# A nanobody against the P2 subunit of phenol 2-monooxygenase

The target is the P2 subunit of phenol 2-monooxygenase from Pseudomonas.

Target sequence: MSLVFIVLQDNDNARYLVEGIVEDNPQAKVLHQPALIRIEAENRLEIRRDTMEEKFGRTWDVQEMLVDVITIGGNVDEDEERFVLEWKN

Starting nanobody, numbered sequentially along the chain: QVQLQESGGGLVQAGGSLRLSCTTSGLTVSDVNLSWFRQAPGEEREFVGAIYSRIDSTDYADSVKGRFTISRDNAKNTFYLQMNSLKTEDTAVYYCAALYIRRGGPPRLFQYWGQGTQVTVSS

In silico complex, binder last:
């Protein structure tokens, strides 16, 4: 089992991000800490542009999420449509 | 040119202590998030803990919480992993990883890894 995760600043953007992440990663766990939100899942987290555009109600760029990211655990595979965390052996 | 180098690994008896170092070059340690990971043979890489320098906070995996402590020394460009009450299941290669997010101009993520240091805990 390999755990992947993302840690976000706890701000208004992060609340929309969490909703979109949980929708596409239903086994993910969300942990709230002071000023931080940690989202973790086994093996893989996928953050999708189309889901985020629905949550934000506007166009949304995968790269704009990086403003809110504090750290990540996992290898990053990113394109215009999605941001993926997974360990590769 | 960014480099991370782990050191301080070795052989230690169960119940013992060891301090790992992650020396950085090409980075300002107060600007990065530094994480420790470990990987035992045949296992996938496991998160150990992190220090989030920009918000001055730490986080630990449940398996090491209360036993391991992460710290930094800005003057030496070095992060530490203090490992106490070591168990045989802590045996692994330990890696440090740095994450830097450029927020000026187009946002971009940079991720750097060290080469690892072996920790072996004998019973």
């Amino acid at each position: 089992m390999s755990l992947v995760f993302i840690v976000l600043q706890d701000n208004d953007n992060a609340r929309y991000l969490v909703e979109g992440i949980v929708e596409d990663n239903p086994q993910a766990k969300v942990l709230h800490q002071p000023a931080l939100i940690r989202i973790e899942a086994e093996n893989r987290l996928e953050i999708r542009r189309d889901t985020m555009e629905e949550k934000f109600g506007r166009t949304w760029d995968v790269q704009e999420m990086l403003v809110d990211v504090i750290t990540i655990g996992g290898n990053v595979d990113e394109d215009e449509e999605r941001f993926v965390l997974e360990w590769k052996n | 040119q960014v480099q991370l180098q782990e050191s301080g690994g070795g052989l230690v008896q169960a119940g013992g202590s060891l301090r790992l170092s992650c020396t950085t070059s090409g980075l300002t340690v107060s600007d990065v998030n530094l994480s420790w990971f470990r990987q035992a043979p045949g296992e996938e890489r496991e998160f150990v803990g992190a220090i989030y320098s920009r918000i001055d906070s730490t986080d630990y995996a449940d398996s090491v919480k209360g036993r391991f402590t992460i710290s930094r020394d800005n003057a030496k460009n070095t992060f530490y992993l203090q490992m106490n009450s070591l168990k045989t299941e802590d045996t692994a290669v330990y890696y440090c990883a740095a994450l830097y997010i450029r927020r000026g101009g187009p946002p971009r993520l940079f991720q750097y890894w060290g080469q690892g240091t072996q920790v072996t805990v004998s019973s």

All structures and changes in binding described here are computed, not measured.

## CDR3 and the neighboring loops

The first variant pairs I101Y with P107M, both in CDR3, and is computed to be strongly unfavorable. In the parent, Ile101 rests against the target's Leu66 and Val69, and Pro107 against its Leu66 and Val67. The variant cannot be placed reliably on the target. This hydrophobic patch may lack room for the larger side chains, but neither mutation can be blamed alone.

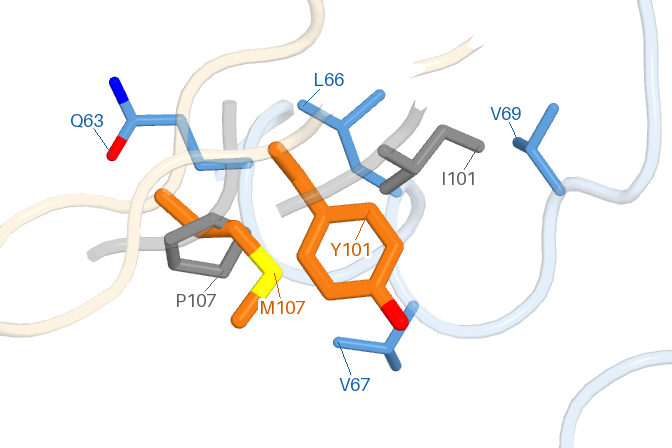
I101Y and P107M near target Leu66, Val67 and Val69, with old side chains in gray, new ones in orange and target residues in blue. Dashes in these pictures mark polar contacts in a single prediction; the text goes by what most predictions agree on, which may be fewer bonds.

P107V alone is computed to be unfavorable. Valine keeps the contact with target Leu66 and adds a backbone hydrogen bond to target Gln63, but gives up target Val67, while the binder's Ile101 loses target Leu66. Proline's ring probably helps shape the loop against this helical stretch, and it stays.

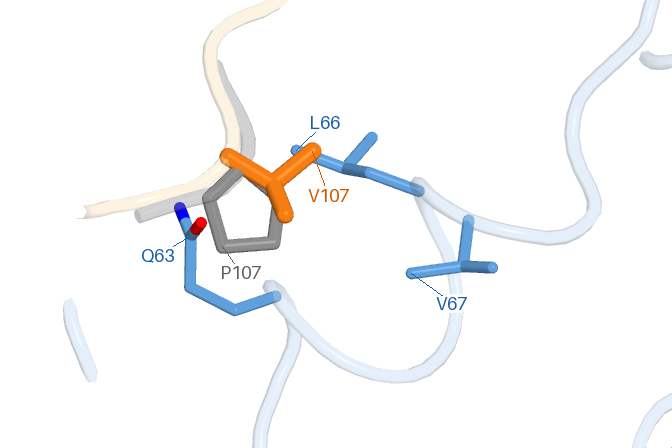
P107V beside target Gln63, Leu66 and Val67.

Combining I55Y in CDR2 with R103F in CDR3 is computed to be neutral. Tyr55 keeps isoleucine's contacts with the target's Leu36 and Ile70 and adds its Ala35. Phe103 trades arginine's hydrogen bonds to the target backbone at Val67 and Val69 for packing against Val67. Gains and losses may cancel, and neither mutation is kept.

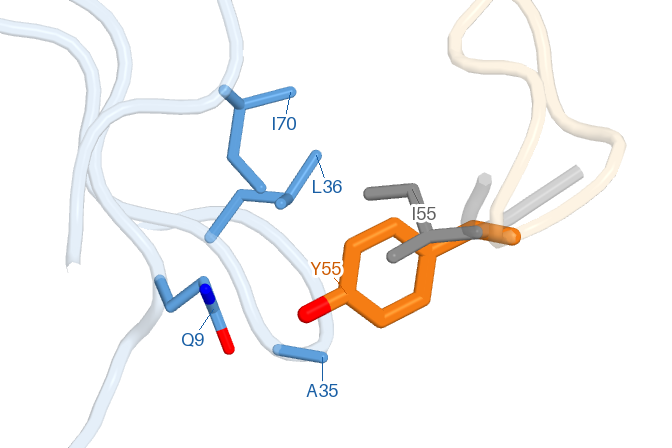
I55Y with target Ala35, Leu36 and Ile70.

The CDR3 pair L99G and I101M is computed to be very unfavorable. The parent's Leu99 lies against Thr71 and Ile72 on a target strand. Glycine removes that side chain and may loosen the loop, while methionine replaces the branched Ile101 with a more flexible chain. No dependable complex emerges to show which matters more.

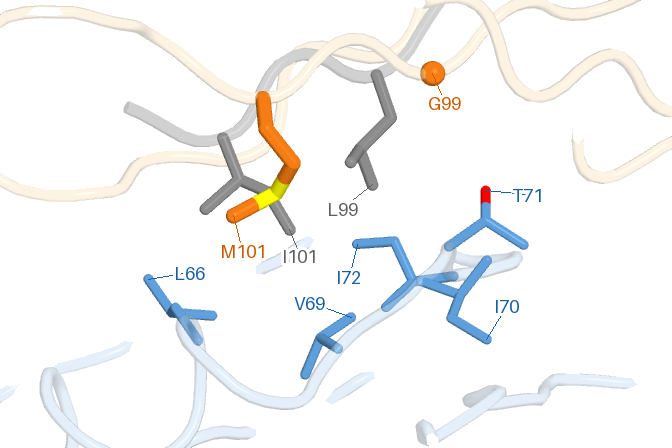
L99G and I101M near target Leu66, Val69, Thr71 and Ile72.

In CDR1, N33D makes essentially no computed difference. Aspartate still sits against target Ile70 and Thr71, but lacks asparagine's amide donor and loses the hydrogen bond to the Ile70 backbone. A new bond from the binder's Arg54 to the backbone of target Val69 may compensate. The parent retains Asn33.

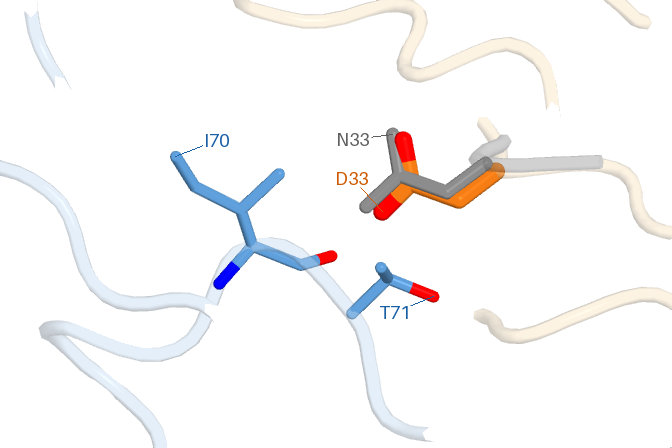
N33D next to target Ile70 and Thr71.

R103V, in CDR3, is computed to be neutral and is not carried forward. Valine leans on target Val67 in place of arginine's hydrogen bonds to the target backbone, and the binder's Pro107 gains a contact with target Gln63. Nonpolar contact appears able to stand in for those bonds.

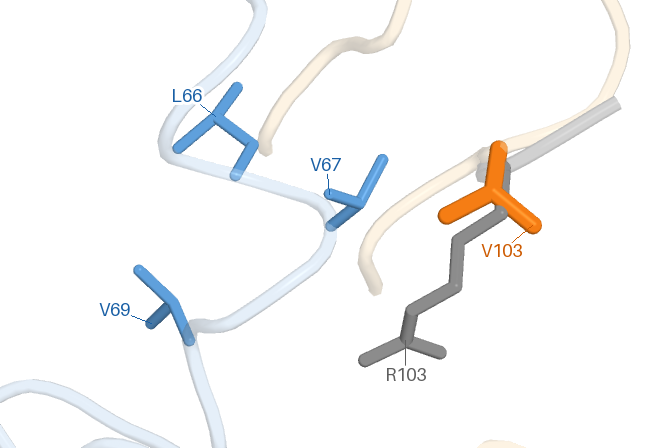
R103V alongside target Leu66, Val67 and Val69.

## CDR2, CDR1 and the target's strands

Y52R in CDR2 together with P107F in CDR3 is computed to be highly unfavorable. The parent's Tyr52 covers target Val7, Ile70 and Thr71, a largely nonpolar surface that probably suits a ring better than a charge. However, the variant also loses the CDR3 proline and has no trustworthy bound structure, so the cause remains open.

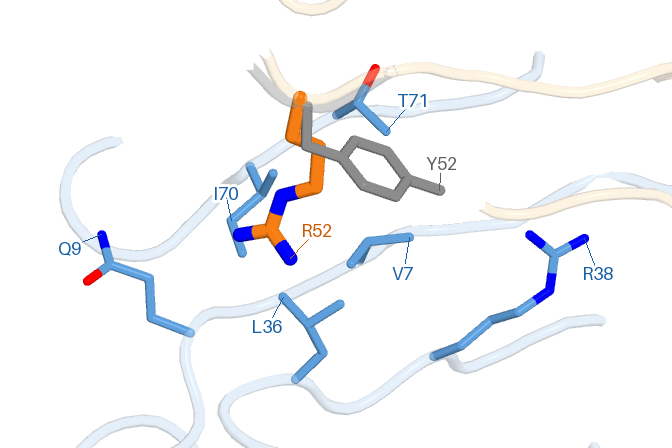
Y52R, with the variant laid onto the parent's pose, near target Val7, Arg38, Ile70 and Thr71.

For N33I in CDR1 with Y52W in CDR2, the computed effect is strongly unfavorable. Isoleucine cannot reproduce Asn33's side-chain hydrogen bonding, which in the parent reaches the backbone of target Ile70. Tryptophan adds bulk against that same target residue. Crowding is plausible, although the variant's placement is too uncertain to show it.

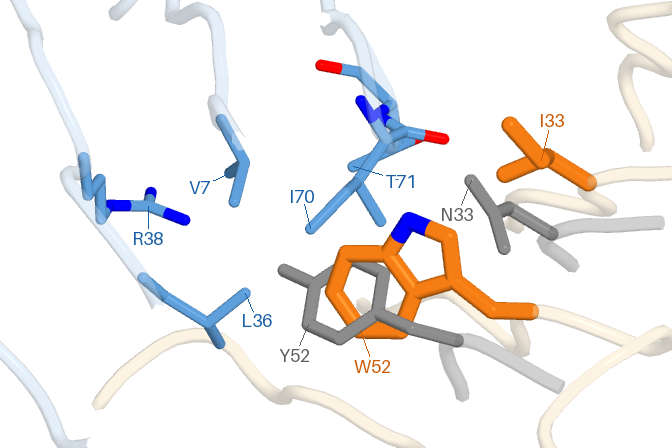
N33I and Y52W around target Val7, Ile70 and Thr71.

The CDR2 mutations S57I and D59E are computed to be favorable. Glu59 preserves aspartate's salt bridge to target Arg38, now also packs against it, and hydrogen-bonds to target Gln33. Ser57 only grazed target Leu36, and Ile57 only grazes target Pro34, Ala35 and Leu36. In the binder's framework, Phe37 gains target Phe5 and Phe47 gains target Arg38. Glutamate's longer reach is a likely contributor, though it is not tested alone. Both mutations enter the parent.

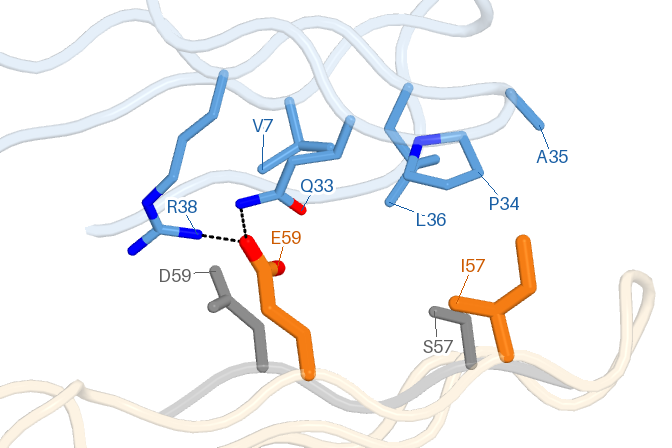
S57I and D59E facing target Gln33, Leu36 and Arg38.

S35L, in CDR1, is computed to be unfavorable against this new parent. Serine lightly brushes target Thr71, whereas leucine reaches target Phe5. Meanwhile the binder's Ile101 loses target Leu66, and its Pro107 loses target Val67. The nonpolar bulk may shift the binder enough to unsettle CDR3.

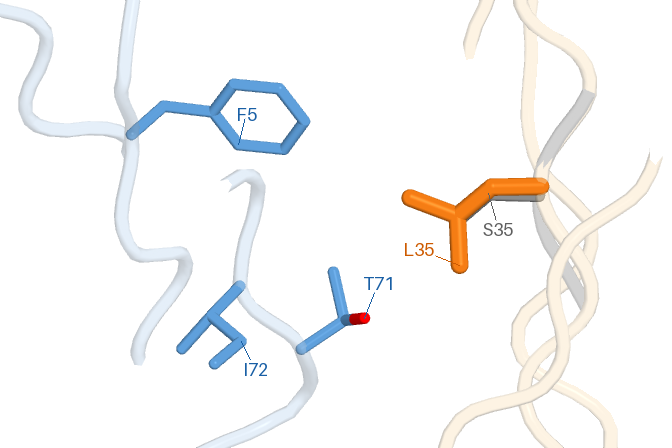
S35L among target Phe5, Thr71 and Ile72.

A variant carrying L34V in CDR1 and L99I in CDR3 is computed to be favorable and becomes the parent. Binder position 34 has no persistent target contact before or after, and Ile99 meets target Thr71 and Ile72 just as leucine did. Elsewhere, the binder's Glu44 gains a hydrogen bond to target Ser2, and its Pro107 reaches target Gln63. Contacts at the mutated sites do not explain the gain.

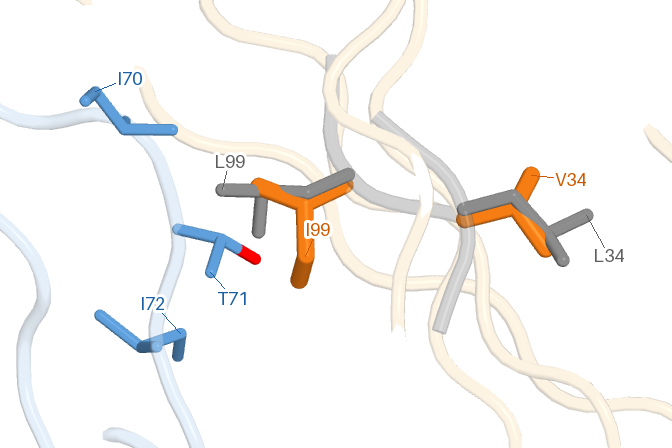
L34V and L99I with target Ile70, Thr71 and Ile72.

Y52E with I57A, both in CDR2, is computed to be markedly unfavorable. In the current parent, Tyr52 spans target Leu36, Ile70 and Thr71, of which glutamate keeps only Thr71. Ala57 loses isoleucine's glancing contacts, and framework contacts with the target's N-terminal end fall away too. Uncovering the hydrophobic residues beneath the ring is probably costly, though the two mutations are not separated.

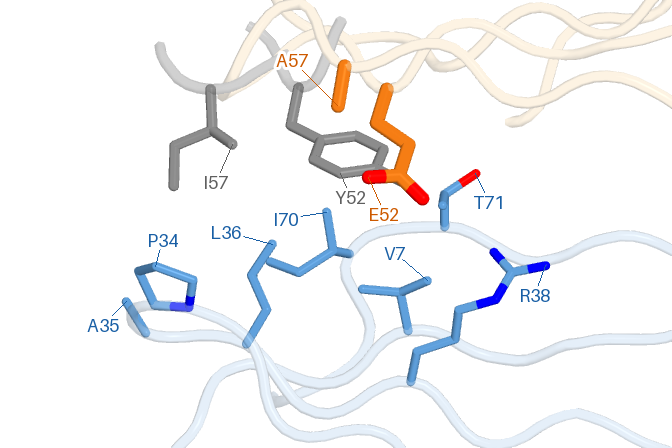
Y52E and I57A near target Pro34, Leu36, Ile70 and Thr71.

## Around the target's Thr71 and Ile72

In CDR3, I99A plus L109I is computed to be very unfavorable. Alanine loses target Ile72 and scarcely reaches target Thr71. Ile109 keeps leucine's contacts with the target's Leu66 and Ile72 and adds its Phe83. The lost packing at binder position 99 therefore looks the likelier cause.

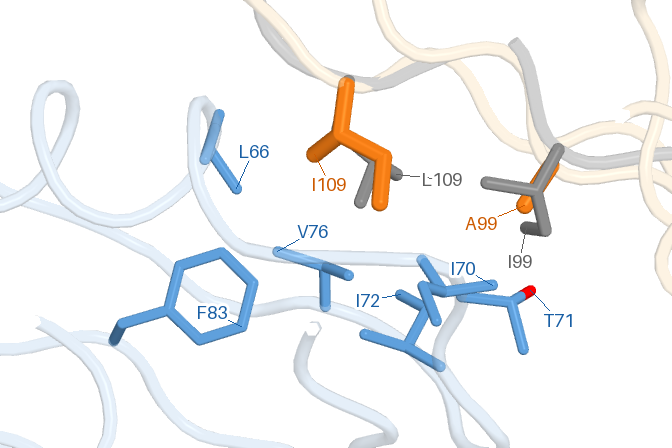
I99A and L109I beside target Leu66, Thr71, Ile72 and Phe83.

E59G in CDR2 and I101L in CDR3 are together computed to be strongly unfavorable, and yield no reliable binding geometry. Glycine cannot make glutamate's bonds to target Gln33 and Arg38, and leucine moves the branch point of the side chain that met target Leu66 and Val69. Either could contribute.

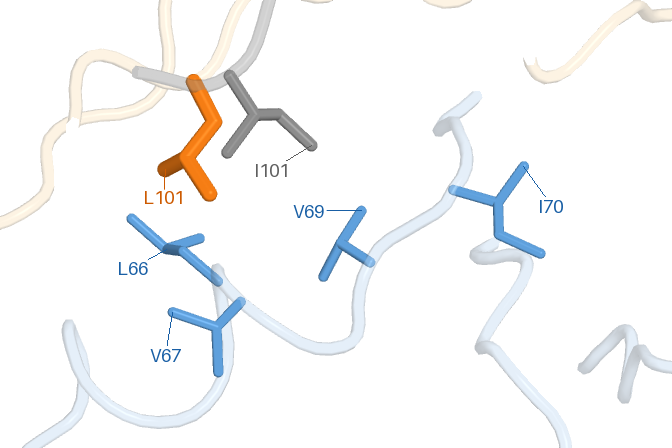
I101L near target Leu66, Val67 and Val69.

The single CDR1 mutation S35N is computed to be strongly favorable, and it joins the parent. Where serine hardly reached target Thr71, asparagine hydrogen-bonds to it and to the backbone of target Ile72. Leucine, of similar size, was unfavorable here, which suggests that the gain comes from an amide pairing with the strand's polar groups more than from filling space.

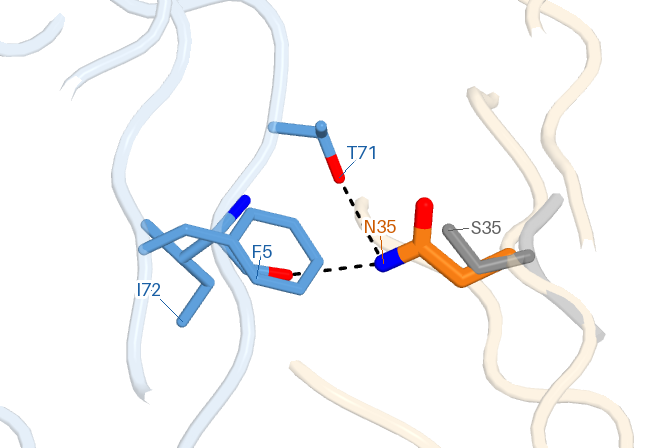
S35N among target Phe5, Thr71 and Ile72.

Introducing I99P and R103F into CDR3 is computed to be unfavorable. Pro99 gives up the packing against target Thr71 and Ile72, merely skimming the strand, and Phe103 loses arginine's hold on target Val67. The binder's Gln111 picks up target Ile72, but its Ile101 and Pro107 both lose contacts. Since R103F was tolerated in an earlier pair, proline may be reshaping the loop.

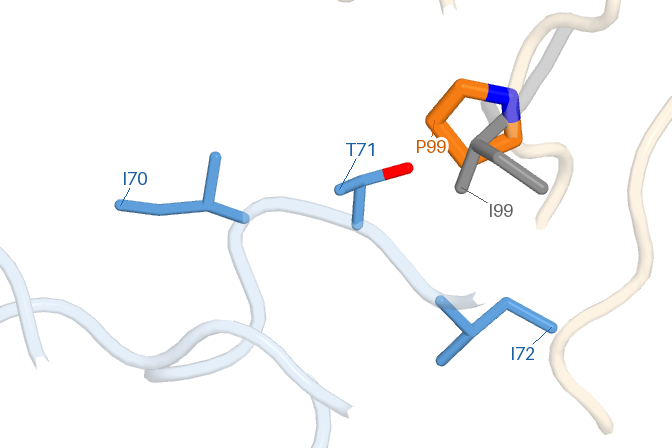
I99P against target Ile70, Thr71 and Ile72.

## CDR3 and CDR2 side chains

R103Y is computed to be neutral, so the parent keeps arginine. Tyrosine maintains the packing against target Val67 without the hydrogen bond to its backbone. The binder's Ile101 loses target Leu66 and its Pro107 loses target Val67 at no evident cost, so those same losses are unlikely to explain S35L by themselves.

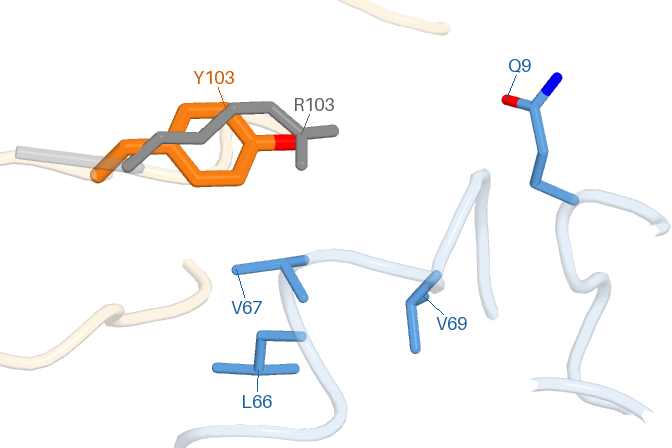
R103Y alongside target Leu66, Val67 and Val69.

The computed effect of I99Y is highly unfavorable. Tyrosine keeps target Ile72 and hydrogen-bonds to the backbone of target Gly74, but no longer lies against target Thr71. The binder's Asn35 also loses its bond to that threonine, and its Phe37 leaves target Phe5. The ring seems too large for the site, making new contacts by displacing more useful ones.

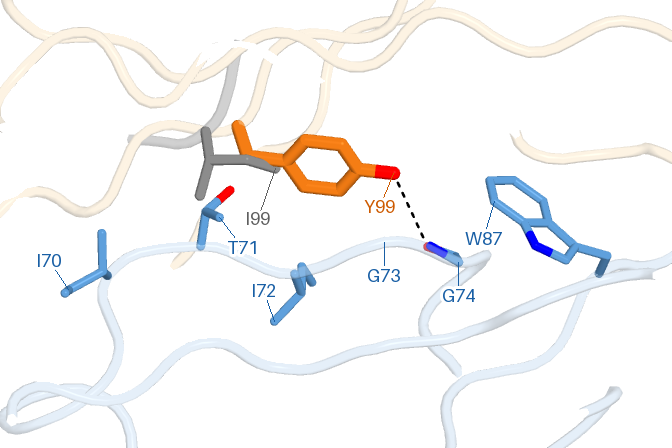
I99Y near target Thr71, Ile72 and Gly74.

E59I, in CDR2, is computed to be strongly unfavorable. Isoleucine makes only marginal contact with target Gln33 and Arg38, forfeiting the hydrogen bond and the salt bridge, and the binder's Asn35 again loses its bond to target Thr71. With aspartate and glutamate both pairing with that arginine, this single mutation argues for an acidic side chain here.

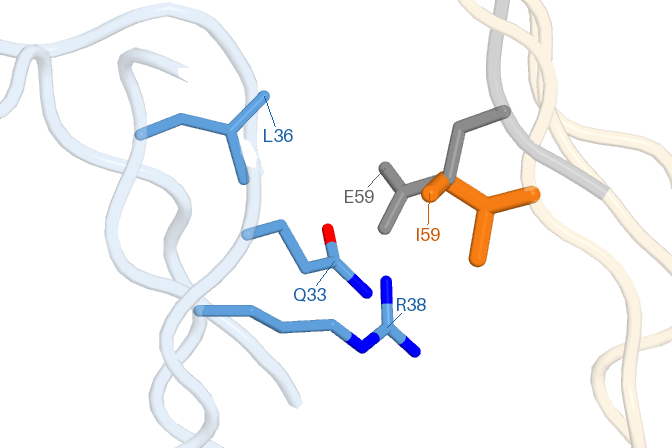
E59I facing target Gln33, Leu36 and Arg38.

## The whole interface

The best design carries L34V, S35N, S57I, D59E and L99I, and its binding is computed to be far more favorable than that of the starting nanobody.

Final sequence: QVQLQESGGGLVQAGGSLRLSCTTSGLTVSDVNVNWFRQAPGEEREFVGAIYSRIDITEYADSVKGRFTISRDNAKNTFYLQMNSLKTEDTAVYYCAAIYIRRGGPPRLFQYWGQGTQVTVSS

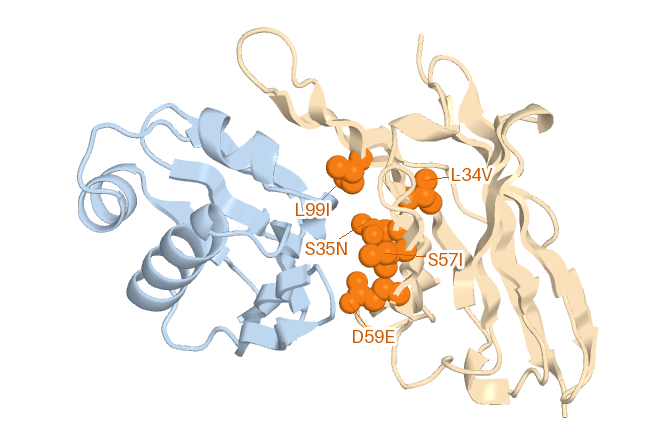
The final complex, with the target in pale blue, the binder in pale orange and side chains that differ from the start as orange spheres.

The predictions favor a binder that meets the target's Ile70 to Ile72 strand with both hydrogen bonds and fitted packing. On the binder, that means asparagine at 35, the clearest single gain, a medium-sized aliphatic residue such as isoleucine at 99, and probably tyrosine at 52, although that position was changed only in pairs. They also favor an acid at binder position 59 opposite target Arg38, with glutamate reaching target Gln33 as well.

The binder's Ile101, Pro107 and Leu109 cover the hydrophobic patch around target Leu66, and no variant altering them is predicted to help. Its framework residues Phe37, Glu44, Arg45, Phe47 and Trp113 between them contact the target's N-terminal end and Trp87, but are untested. Binder position 103 accepts varied side chains, and 33 tolerates aspartate.

The predictions weigh against leucine at 35, a tiny residue, proline or tyrosine at 99, loss of the charge at 59, and replacement of the proline at 107. An added contact offers little if it disturbs these core interactions.